How can an antibody grip a largely helical surface where small alanines lie among glutamates and serines? Nonpolar patches need close cover, while polar groups that lose their water need new partners. That is the problem posed by this site on a YfeK family protein.

Target sequence: MFNVIRISMMKRNALLFLLCTLFATPLLAKLNAHEEARIAAMLSALGEKKDLTFIRNGSSHNSEEAVSHLQLKLSKTRNRLDSAEQFIDNVASTSSVSGKPYLVRVDGKEETAQVFLHQLIAETDKTVKP

Starting antibody Fv: VH: QVQLVQSGAEVKKPGASVKVSCKASGYTFTYFFIHWVRQAPGQGLEWMGRINPLLGATKYAPRLQDRVTMTRDTSTSTVYMELSSLRSEDTAVYYCARQPPVPIAGVKLDFYWGQGTTVTVSS VL: DVVMTQSPLSLPVTLGQPASISCKSSQSLLTFLGDNKLNWFQQRPGQSPRRLIYKGSNRDSGVPDRFSGSGSGTDFTLKISRVEAEDVGVYYCMQSKHYPWTFGQGTRLEIK

The predicted pose of the binder on its target:
Amino acid sequence: MFNVIRISMMKRNALLFLLCTLFATPLLAKLNAHEEARIAAMLSALGEKKDLTFIRNGSSHNSEEAVSHLQLKLSKTRNRLDSAEQFIDNVASTSSVSGKPYLVRVDGKEETAQVFLHQLIAETDKTVKP
Amino acid sequence: QVQLVQSGAEVKKPGASVKVSCKASGYTFTYFFIHWVRQAPGQGLEWMGRINPLLGATKYAPRLQDRVTMTRDTSTSTVYMELSSLRSEDTAVYYCARQPPVPIAGVKLDFYWGQGTTVTVSS
Amino acid sequence: DVVMTQSPLSLPVTLGQPASISCKSSQSLLTFLGDNKLNWFQQRPGQSPRRLIYKGSNRDSGVPDRFSGSGSGTDFTLKISRVEAEDVGVYYCMQSKHYPWTFGQGTRLEIK
């Protein structure tokens, strides 16, 4: 009786530990330091773009306002992301409220924020350490 | 630890140029703007400009833009500020300072300062 | 340029008593995201400046909680709840919404 109870408690504690480690293990998406650096470098470069118009929900914003907005979205979503590409594709490209794509206008040409940001991060990746 | 170490004191004549260096360590150099701020004796702080070390892009205070040049060398993690056509009113302590343009998770957002470089312009 | 006006310019304070410094900007520092681009710096005698407060009210790392920032738009206040001897120095507000960034004239805090 007593040995069976003690064994059962040990198996339950091992199971609870295993469940806690499975629950606490990296099943949650998280940006690692390199991916955070890729996003930060891209957003820094976005903020330096002169004569850029960022269009969200029909409203026009300059490059600094765009960086501020995308940084706010990053702060709310980073724990659900694995990569900078996921940030671009799933967060920075569309309004979470309206579902409408963000647009960028530079030199009279308009394209989606998704296309623009993928080009931009490819350039800034040349300067981000592996 | 984050450090910004500036070059030593300089004495210059009016009309000369001065180039002050700011060597960064303890963090990823290209992630943070470097600002330059000066302080004349007994006076307040004057923002001179900043450089984006990732891109080399600069912004200067309009009052100084014709005389100030900021550059960086990413291989040495060093920023330079050059002020030309020096006048006695340019006598000041020159500070470099670091601030991120955007937050990075796990990285302190503090505004770190160099120790200052005294530049004296006298005839 | 955005003009930053501090008052008072000289602030003698009895040790252990509160201190309050006003900063007014010639333009609103409030962004469309609701952030105020207003910073407070401390410069102790013979030292480099140190940022105390960013975005109007957020303390930097290692800044004692006796320092607090408040205000919005054009009117801002730095408060020290109980002045200590180490608080002697000059305090500057700075706006970071518009280039060029501009500082207030400074407020010299002294123990009296």
């Amino acid at each position: 009786m007593f040995n069976v109870i003690r064994i059962s408690m040990m198996k339950r504690n091992a199971l609870l530990f295993l469940l806690c480690t499975l629950f606490a293990t990296p099943l949650l998406a998280k940006l690692n330091a390199h991916e955070e650096a890729r996003i930060a470098a891209m957003l820094s470069a976005l903020g330096e773009k002169k004569d850029l118009t960022f269009i969200r929900n029909g409203s026009s914003h300059n490059s600094e306002e765009a960086v501020s907005h995308l940084q706010l979205k990053l702060s709310k979503t980073r724990n659900r992301l694995d990569s900078a590409e996921q940030f671009i594709d799933n967060v920075a490209s569309t309004s979470s409220v309206s579902g409408k794509p963000y647009l960028v206008r530079v030199d009279g040409k308009e394209e989606t924020a998704q296309v623009f940001l993928h080009q931009l991060i490819a350039e800034t990746d040349k300067t981000v350490k592996p | 630890q984050v450090q910004l170490v500036q070059s030593g004191a300089e004495v210059k004549k009016p009309g000369a140029s001065v180039k002050v260096s700011c060597k960064a360590s303890g963090y990823t150099f290209t992630y943070f703007f470097i600002h330059w701020v000066r302080q004349a004796p007994g006076q307040g702080l004057e923002w001179m400009g900043r450089i984006n070390p990732l891109l080399g892009a600069t912004k200067y205070a309009p009052r100084l833009q014709d005389r100030v040049t900021m550059t960086r060398d990413t291989s040495t993690s060093t920023v330079y500020m050059e002020l030309s056509s020096l006048r006695s009113e340019d006598t000041a302590v020159y500070y470099c300072a670091r601030q991120p343009p955007v937050p990075i998770a796990g990285v302190k957002l503090d505004f770190y300062w160099g120790q200052g470089t005294t530049v004296t312009v006298s005839s | 340029d955005v003009v930053m006006t501090q008052s008072p310019l000289s602030l003698p304070v009895t040790l252990g008593q509160p201190a309050s410094i006003s900063c007014k900007s010639s333009q609103s520092l409030l962004t469309f995201l609701g952030d105020n681009k207003l910073n407070w710096f401390q410069q102790r005698p013979g030292q480099s400046p140190r940022r105390l407060i960013y975005k109007g009210s957020n303390r930097d790392s290692g800044v004692p909680d006796r320092f607090s920032g408040s205000g919005s738009g054009t009117d801002f206040t730095l408060k020290i709840s109980r002045v200590e001897a180490e608080d002697v120095g000059v305090y500057y507000c700075m706006q970071s919404k518009h280039y060029p960034w501009t500082f207030g004239q400074g407020t010299r805090l002294e123990i009296k």

All structures and binding outcomes here are computed predictions, and none comes from an experiment. The prefixes H: and L: mark the binder's heavy and light chains, and unprefixed residues belong to the target. Numbering is sequential along each chain. Each candidate is built on and compared with the reference, the best design so far, initially the starting Fv.

Q: Is it correct to say that H:Y31W + H:L55I outperforms the reference in predicted binding?

A: No, it falls far short. In the reference, H:Tyr31 of CDR-H1 rests on Ala37, and H:Leu55 of CDR-H2 covers Ala45 and Glu48. The candidate has no reliable pose. A larger ring or a shifted branch may fit poorly, but the effects cannot be separated.

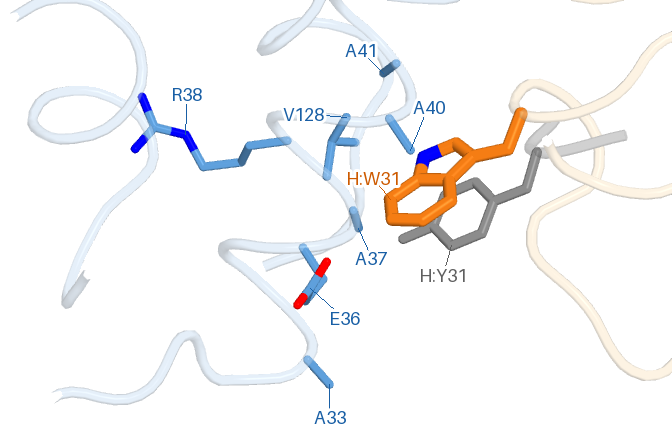
H:Y31W is overlaid on the reference pose near Ala37, with the old side chain gray, the new one orange and target residues blue. Throughout, dashed lines are the polar contacts of just the one model drawn; some don't hold up in repeat predictions, and the text doesn't count them.

Q: For predicted binding, is H:F33T + L:F32N an upgrade or a downgrade?

A: A large downgrade. H:Phe33 only grazes Ser44 and Glu48, whereas L:Phe32 of CDR-L1 lies against His61 and Glu65. Replacing both rings with small polar groups probably sacrifices packing, though the new placement is uncertain.

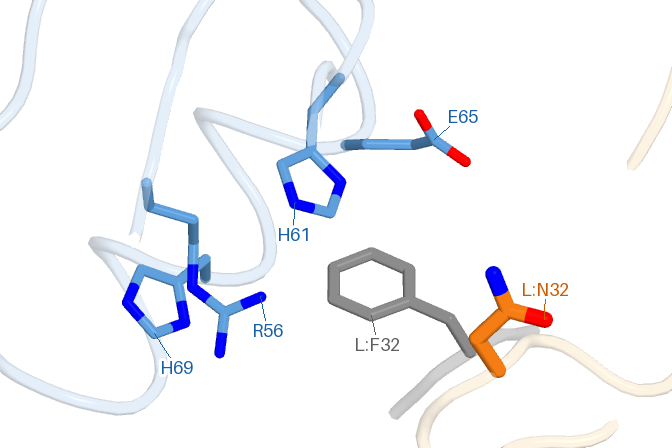
L:F32N is overlaid on the reference pose near His61 and Glu65.

Q: Is H:A105P tolerated without loss of predicted affinity?

A: No, modelled affinity drops. H:Ala105 of CDR-H3 sits against Arg78, and the candidate cannot be placed with confidence. Proline restricts the backbone and removes its amide hydrogen, which may distort the loop.

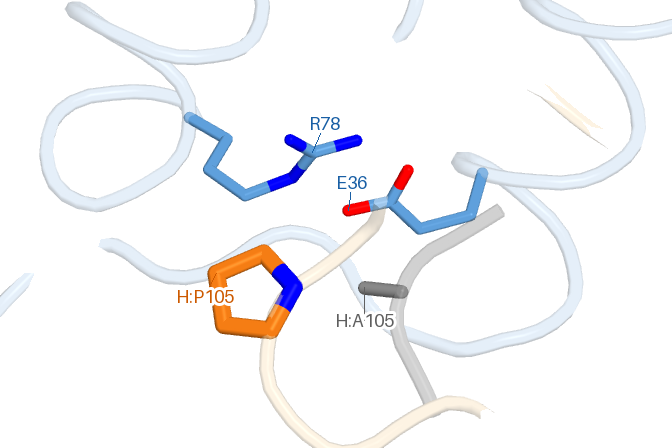
H:A105P is overlaid on the reference pose near Glu36 and Arg78.

Q: How would you describe the impact of L:Y99W on predicted binding?

A: Negative, most likely. L:Tyr99 of CDR-L3 just brushes Glu64. The bulkier indole may not fit these surroundings, but no dependable pose shows why.

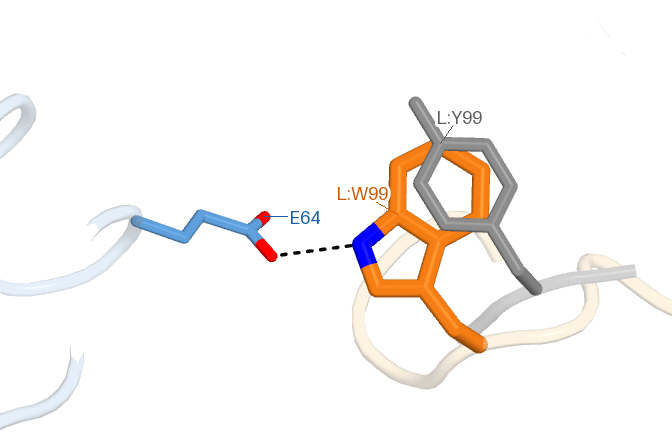
L:Y99W is shown with Glu64.

Q: Would L:F32N alone be expected to compromise the binder's hold?

A: Yes, the predicted hold weakens severely. The ring covering His61 and Glu65 is gone, and no clear pose emerges. Asparagine may be too short to compensate. This edit could account for the earlier paired loss, leaving the effect of H:F33T unknown.

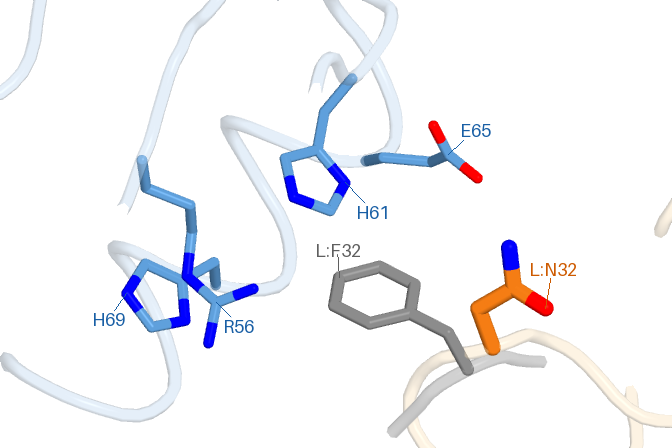
L:F32N is overlaid on the reference pose among Arg56, His61, Glu65 and His69.

Q: Is it correct that H:A57R + H:A105R beats the reference in modelled binding?

A: No, it does far worse. H:Ala57 of CDR-H2 fits against Glu48, and H:Ala105 against Arg78. The new contacts are unresolved. Crowding at the first position and charge repulsion at the second are both possible.

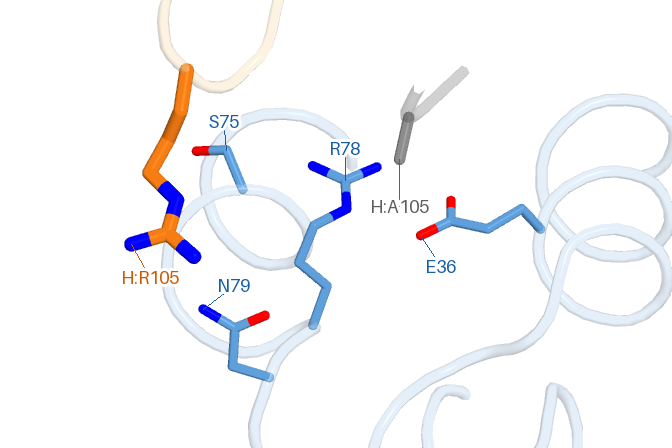
H:A105R is overlaid on the reference pose near Glu36, Arg78 and Asn79.

Q: Is H:Y31R + H:R50K an upgrade or a downgrade for computed binding?

A: A steep downgrade, with no trustworthy pose. The edits replace both the ring on Ala37 and the arginine that forms a salt bridge with Glu48. Lysine keeps the charge but lacks arginine's reach and forked hydrogen-bonding group. Either change could be responsible.

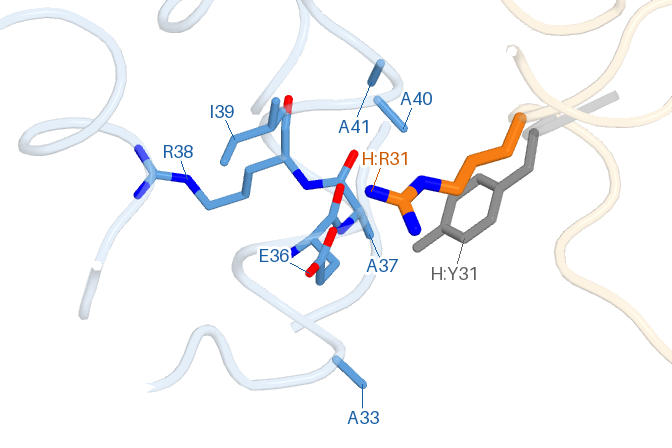
H:Y31R is overlaid on the reference pose near Glu36, Ala37 and Arg38.

Q: Can the binder take H:A57Y + L:F32K without losing predicted affinity?

A: No, the predicted loss is large. Tyrosine adds bulk where alanine meets Glu48, while lysine removes the ring on His61 and Glu65 and may be repelled by Arg56. Without a settled pose, both explanations remain guesses.

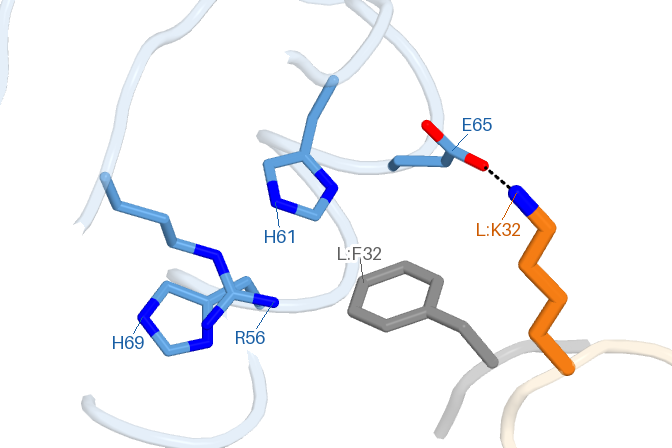
L:F32K is shown with Arg56, His61, Glu65 and His69.

Q: What impact does H:P103N have on modelled binding?

A: Positive, most likely, and this candidate becomes the reference. Asparagine lies against Gln71, as proline does, and L:Leu33 gains contact with His69. A freer CDR-H3 backbone may let the Fv settle more closely.

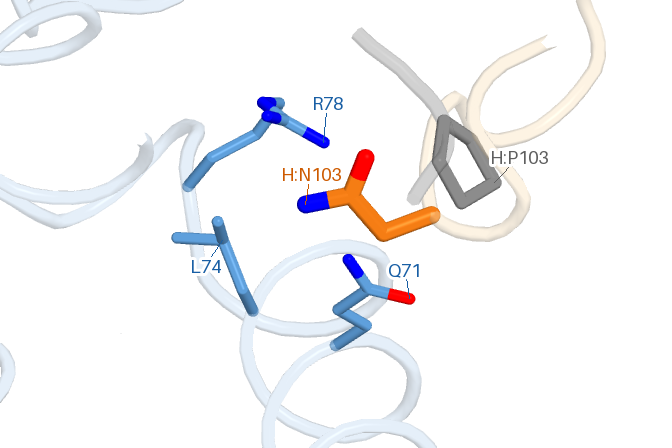
H:P103N is shown near Gln71, Leu74 and Arg78, with the old binder overlaid on the new pose.

Q: Would H:R50G likely compromise the predicted hold?

A: Yes, badly. Glycine has no side chain to maintain the salt bridge with Glu48, and the pose becomes uncertain. This single edit suggests that H:Arg50 is an anchor, although glycine may also loosen CDR-H2.

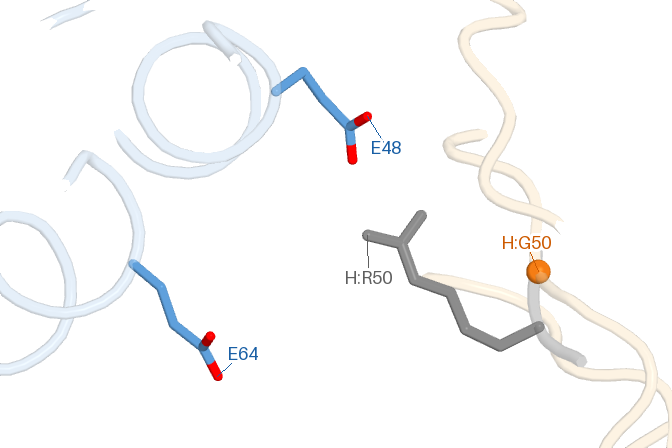
H:R50G is shown with Glu48 and Glu64.

Q: Is it correct to say that H:P100L + L:Y99W outperforms the reference in predicted binding?

A: Yes, by a wide margin, and both edits are carried forward. L:Tyr99 by now rests against Glu64, and tryptophan keeps that contact while adding a hydrogen bond. Neither H:Pro100 nor H:Leu100 touches the target steadily, yet H:Val102 gains packing with Leu43, and H:Ala105 with Glu36.

Leucine may reshape CDR-H3 so that the indole fits. However, the earlier, unfavorable L:Y99W candidate also lacks H:P103N, so no single edit can take the credit.

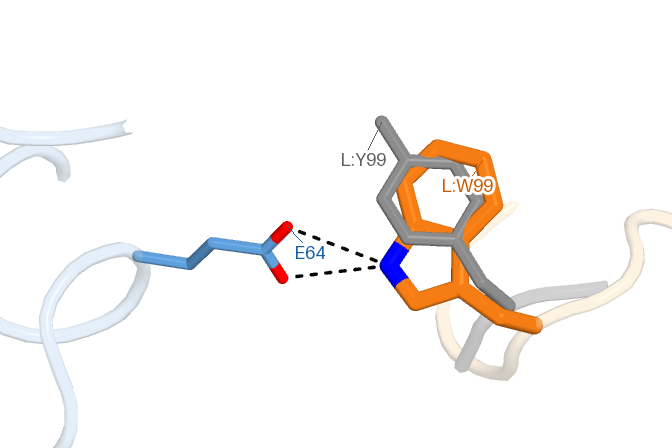
L:Y99W is shown beside Glu64.

Q: For expected binding, is H:N52L an upgrade or a downgrade?

A: A major downgrade. H:Asn52 of CDR-H2 hydrogen-bonds to Ser44 and Glu48 and nestles against the latter. Leucine is similar in size but its side chain cannot make those bonds, which probably explains why no convincing pose remains.

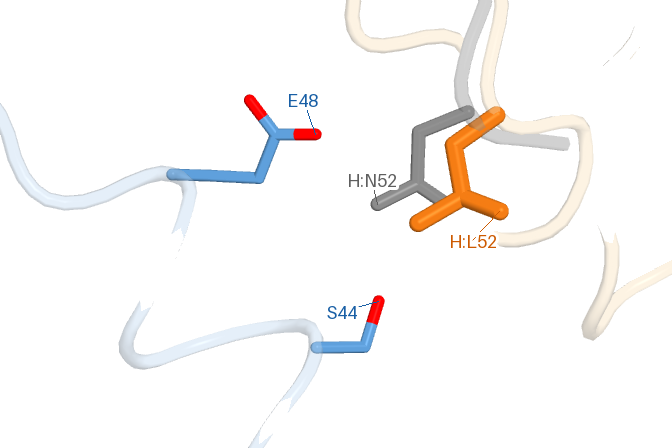
H:N52L is overlaid on the reference pose near Ser44 and Glu48.

Q: Is H:P101Q tolerated without loss of computed affinity?

A: Yes, predicted affinity even improves, and the edit joins the reference. H:Pro101 of CDR-H3 has no consistent target contact, whereas glutamine hydrogen-bonds to Ser44. Giving that hydroxyl another partner plausibly explains the gain.

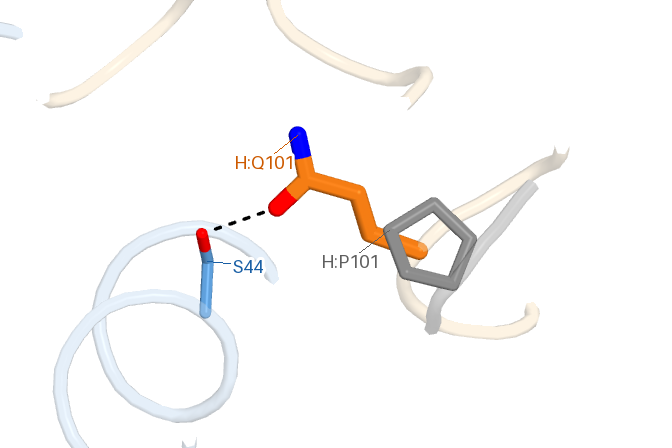
H:P101Q is shown with Ser44.

Q: How would you describe the effect of L:F32E on predicted binding?

A: Negligible, most likely, so phenylalanine stays. Its packing against His61, Glu65 and His69 gives way to a salt bridge with Arg56 and a hydrogen bond to His61. Glutamate seems to repay the lost packing in a way that shorter, neutral asparagine does not, though their references differ.

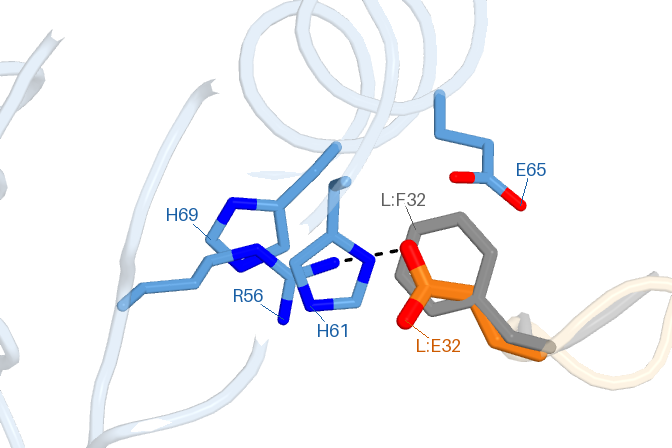
L:F32E is shown with Arg56, His61, Glu65 and His69.

Q: Would H:A105K likely compromise the modelled hold?

A: Unlikely; the predicted hold stays about the same, and the edit is not kept. H:Ala105 now only skims Glu36 and Arg78. Lysine does likewise and brushes Asn79, while H:Tyr31 loses its packing with Ala37. Such a loosely engaged position probably leaves room for a flexible side chain.

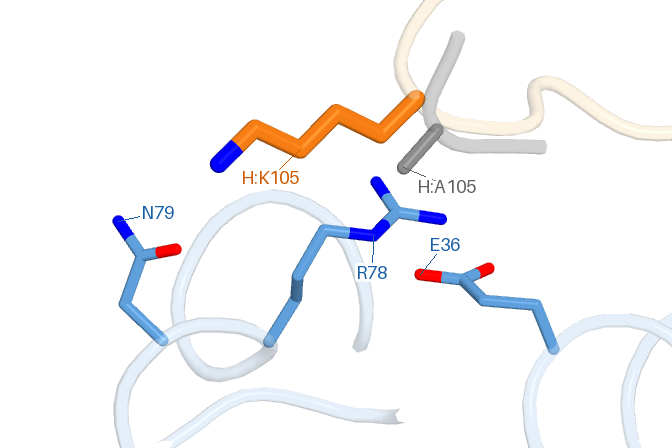
H:A105K is shown with Glu36, Arg78 and Asn79.

Q: Is it correct that H:V102T surpasses the reference in predicted binding?

A: No, it is on par, and valine stays. Valine contacts Ala40, Leu43 and Gln71, and threonine retains the last two. Their shared branched shape apparently matters more than the change in polarity.

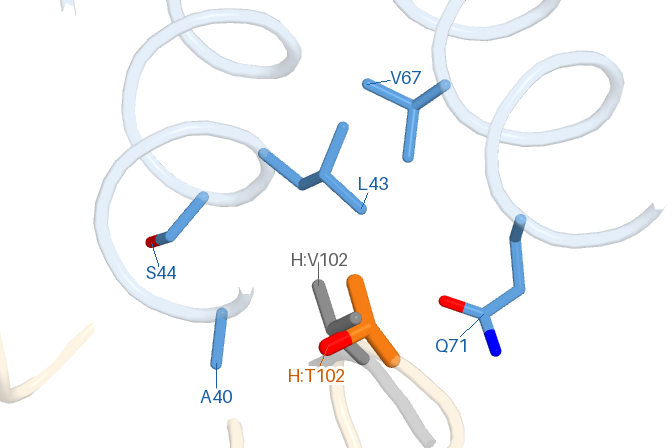
H:V102T is shown with Ala40, Leu43 and Gln71.

Q: Is H:F33K an upgrade or a downgrade for modelled binding?

A: A downgrade, so the reference stands. Both side chains merely graze Glu48, and lysine forms no salt bridge with it. The contacts do not explain the loss.

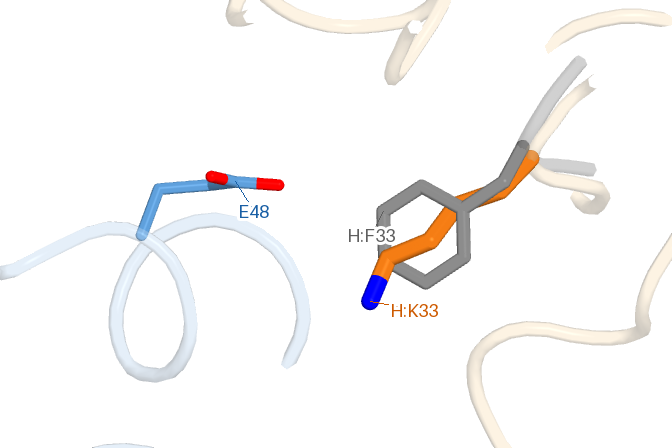
H:F33K is shown with Glu48.

The best design overall carries H:P100L + H:P101Q + H:P103N + L:Y99W. It is predicted to bind far better than the starting Fv, with a confidently modelled interface.

Its sequence: VH: QVQLVQSGAEVKKPGASVKVSCKASGYTFTYFFIHWVRQAPGQGLEWMGRINPLLGATKYAPRLQDRVTMTRDTSTSTVYMELSSLRSEDTAVYYCARQLQVNIAGVKLDFYWGQGTTVTVSS VL: DVVMTQSPLSLPVTLGQPASISCKSSQSLLTFLGDNKLNWFQQRPGQSPRRLIYKGSNRDSGVPDRFSGSGSGTDFTLKISRVEAEDVGVYYCMQSKHWPWTFGQGTRLEIK

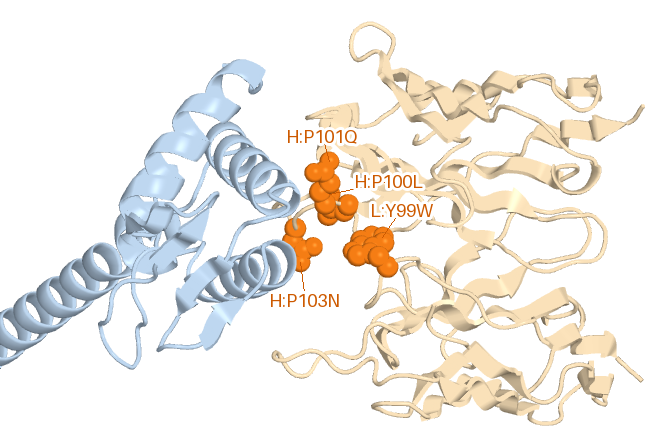
The final complex shows the target in pale blue, the binder in pale orange and the side chains that differ from the start as orange spheres.

The predictions favor well-matched polar partners for Ser44 and Glu48: a salt bridge from H:Arg50 and hydrogen bonds from the amides of H:Asn52 and H:Gln101. Around them, H:Tyr31, H:Leu54, H:Leu55 and H:Ile104 cover the target's alanines with aromatic or aliphatic groups, and small H:Ala57 fits beside Glu48.

In CDR-H3, they favor a compact branched residue such as H:Val102 or threonine against Leu43. They also prefer H:Asn103 to proline, with backbone hydrogen bonds linking it to Gln71 and Arg78 in the final model. On the light chain, L:Phe32 can remain a ring against His61 or become a glutamate reaching Arg56, while L:Leu33 covers Ser68 and His69. L:Trp99 supplies a hydrogen bond to Glu64, but is favored here only in the company of H:Leu100 and H:Asn103.

The predictions argue against stripping the polar side chains from H:Arg50 or H:Asn52, and against L:F32N, H:A105P and H:F33K. A positive charge placed near a target glutamate is not enough by itself to improve predicted binding.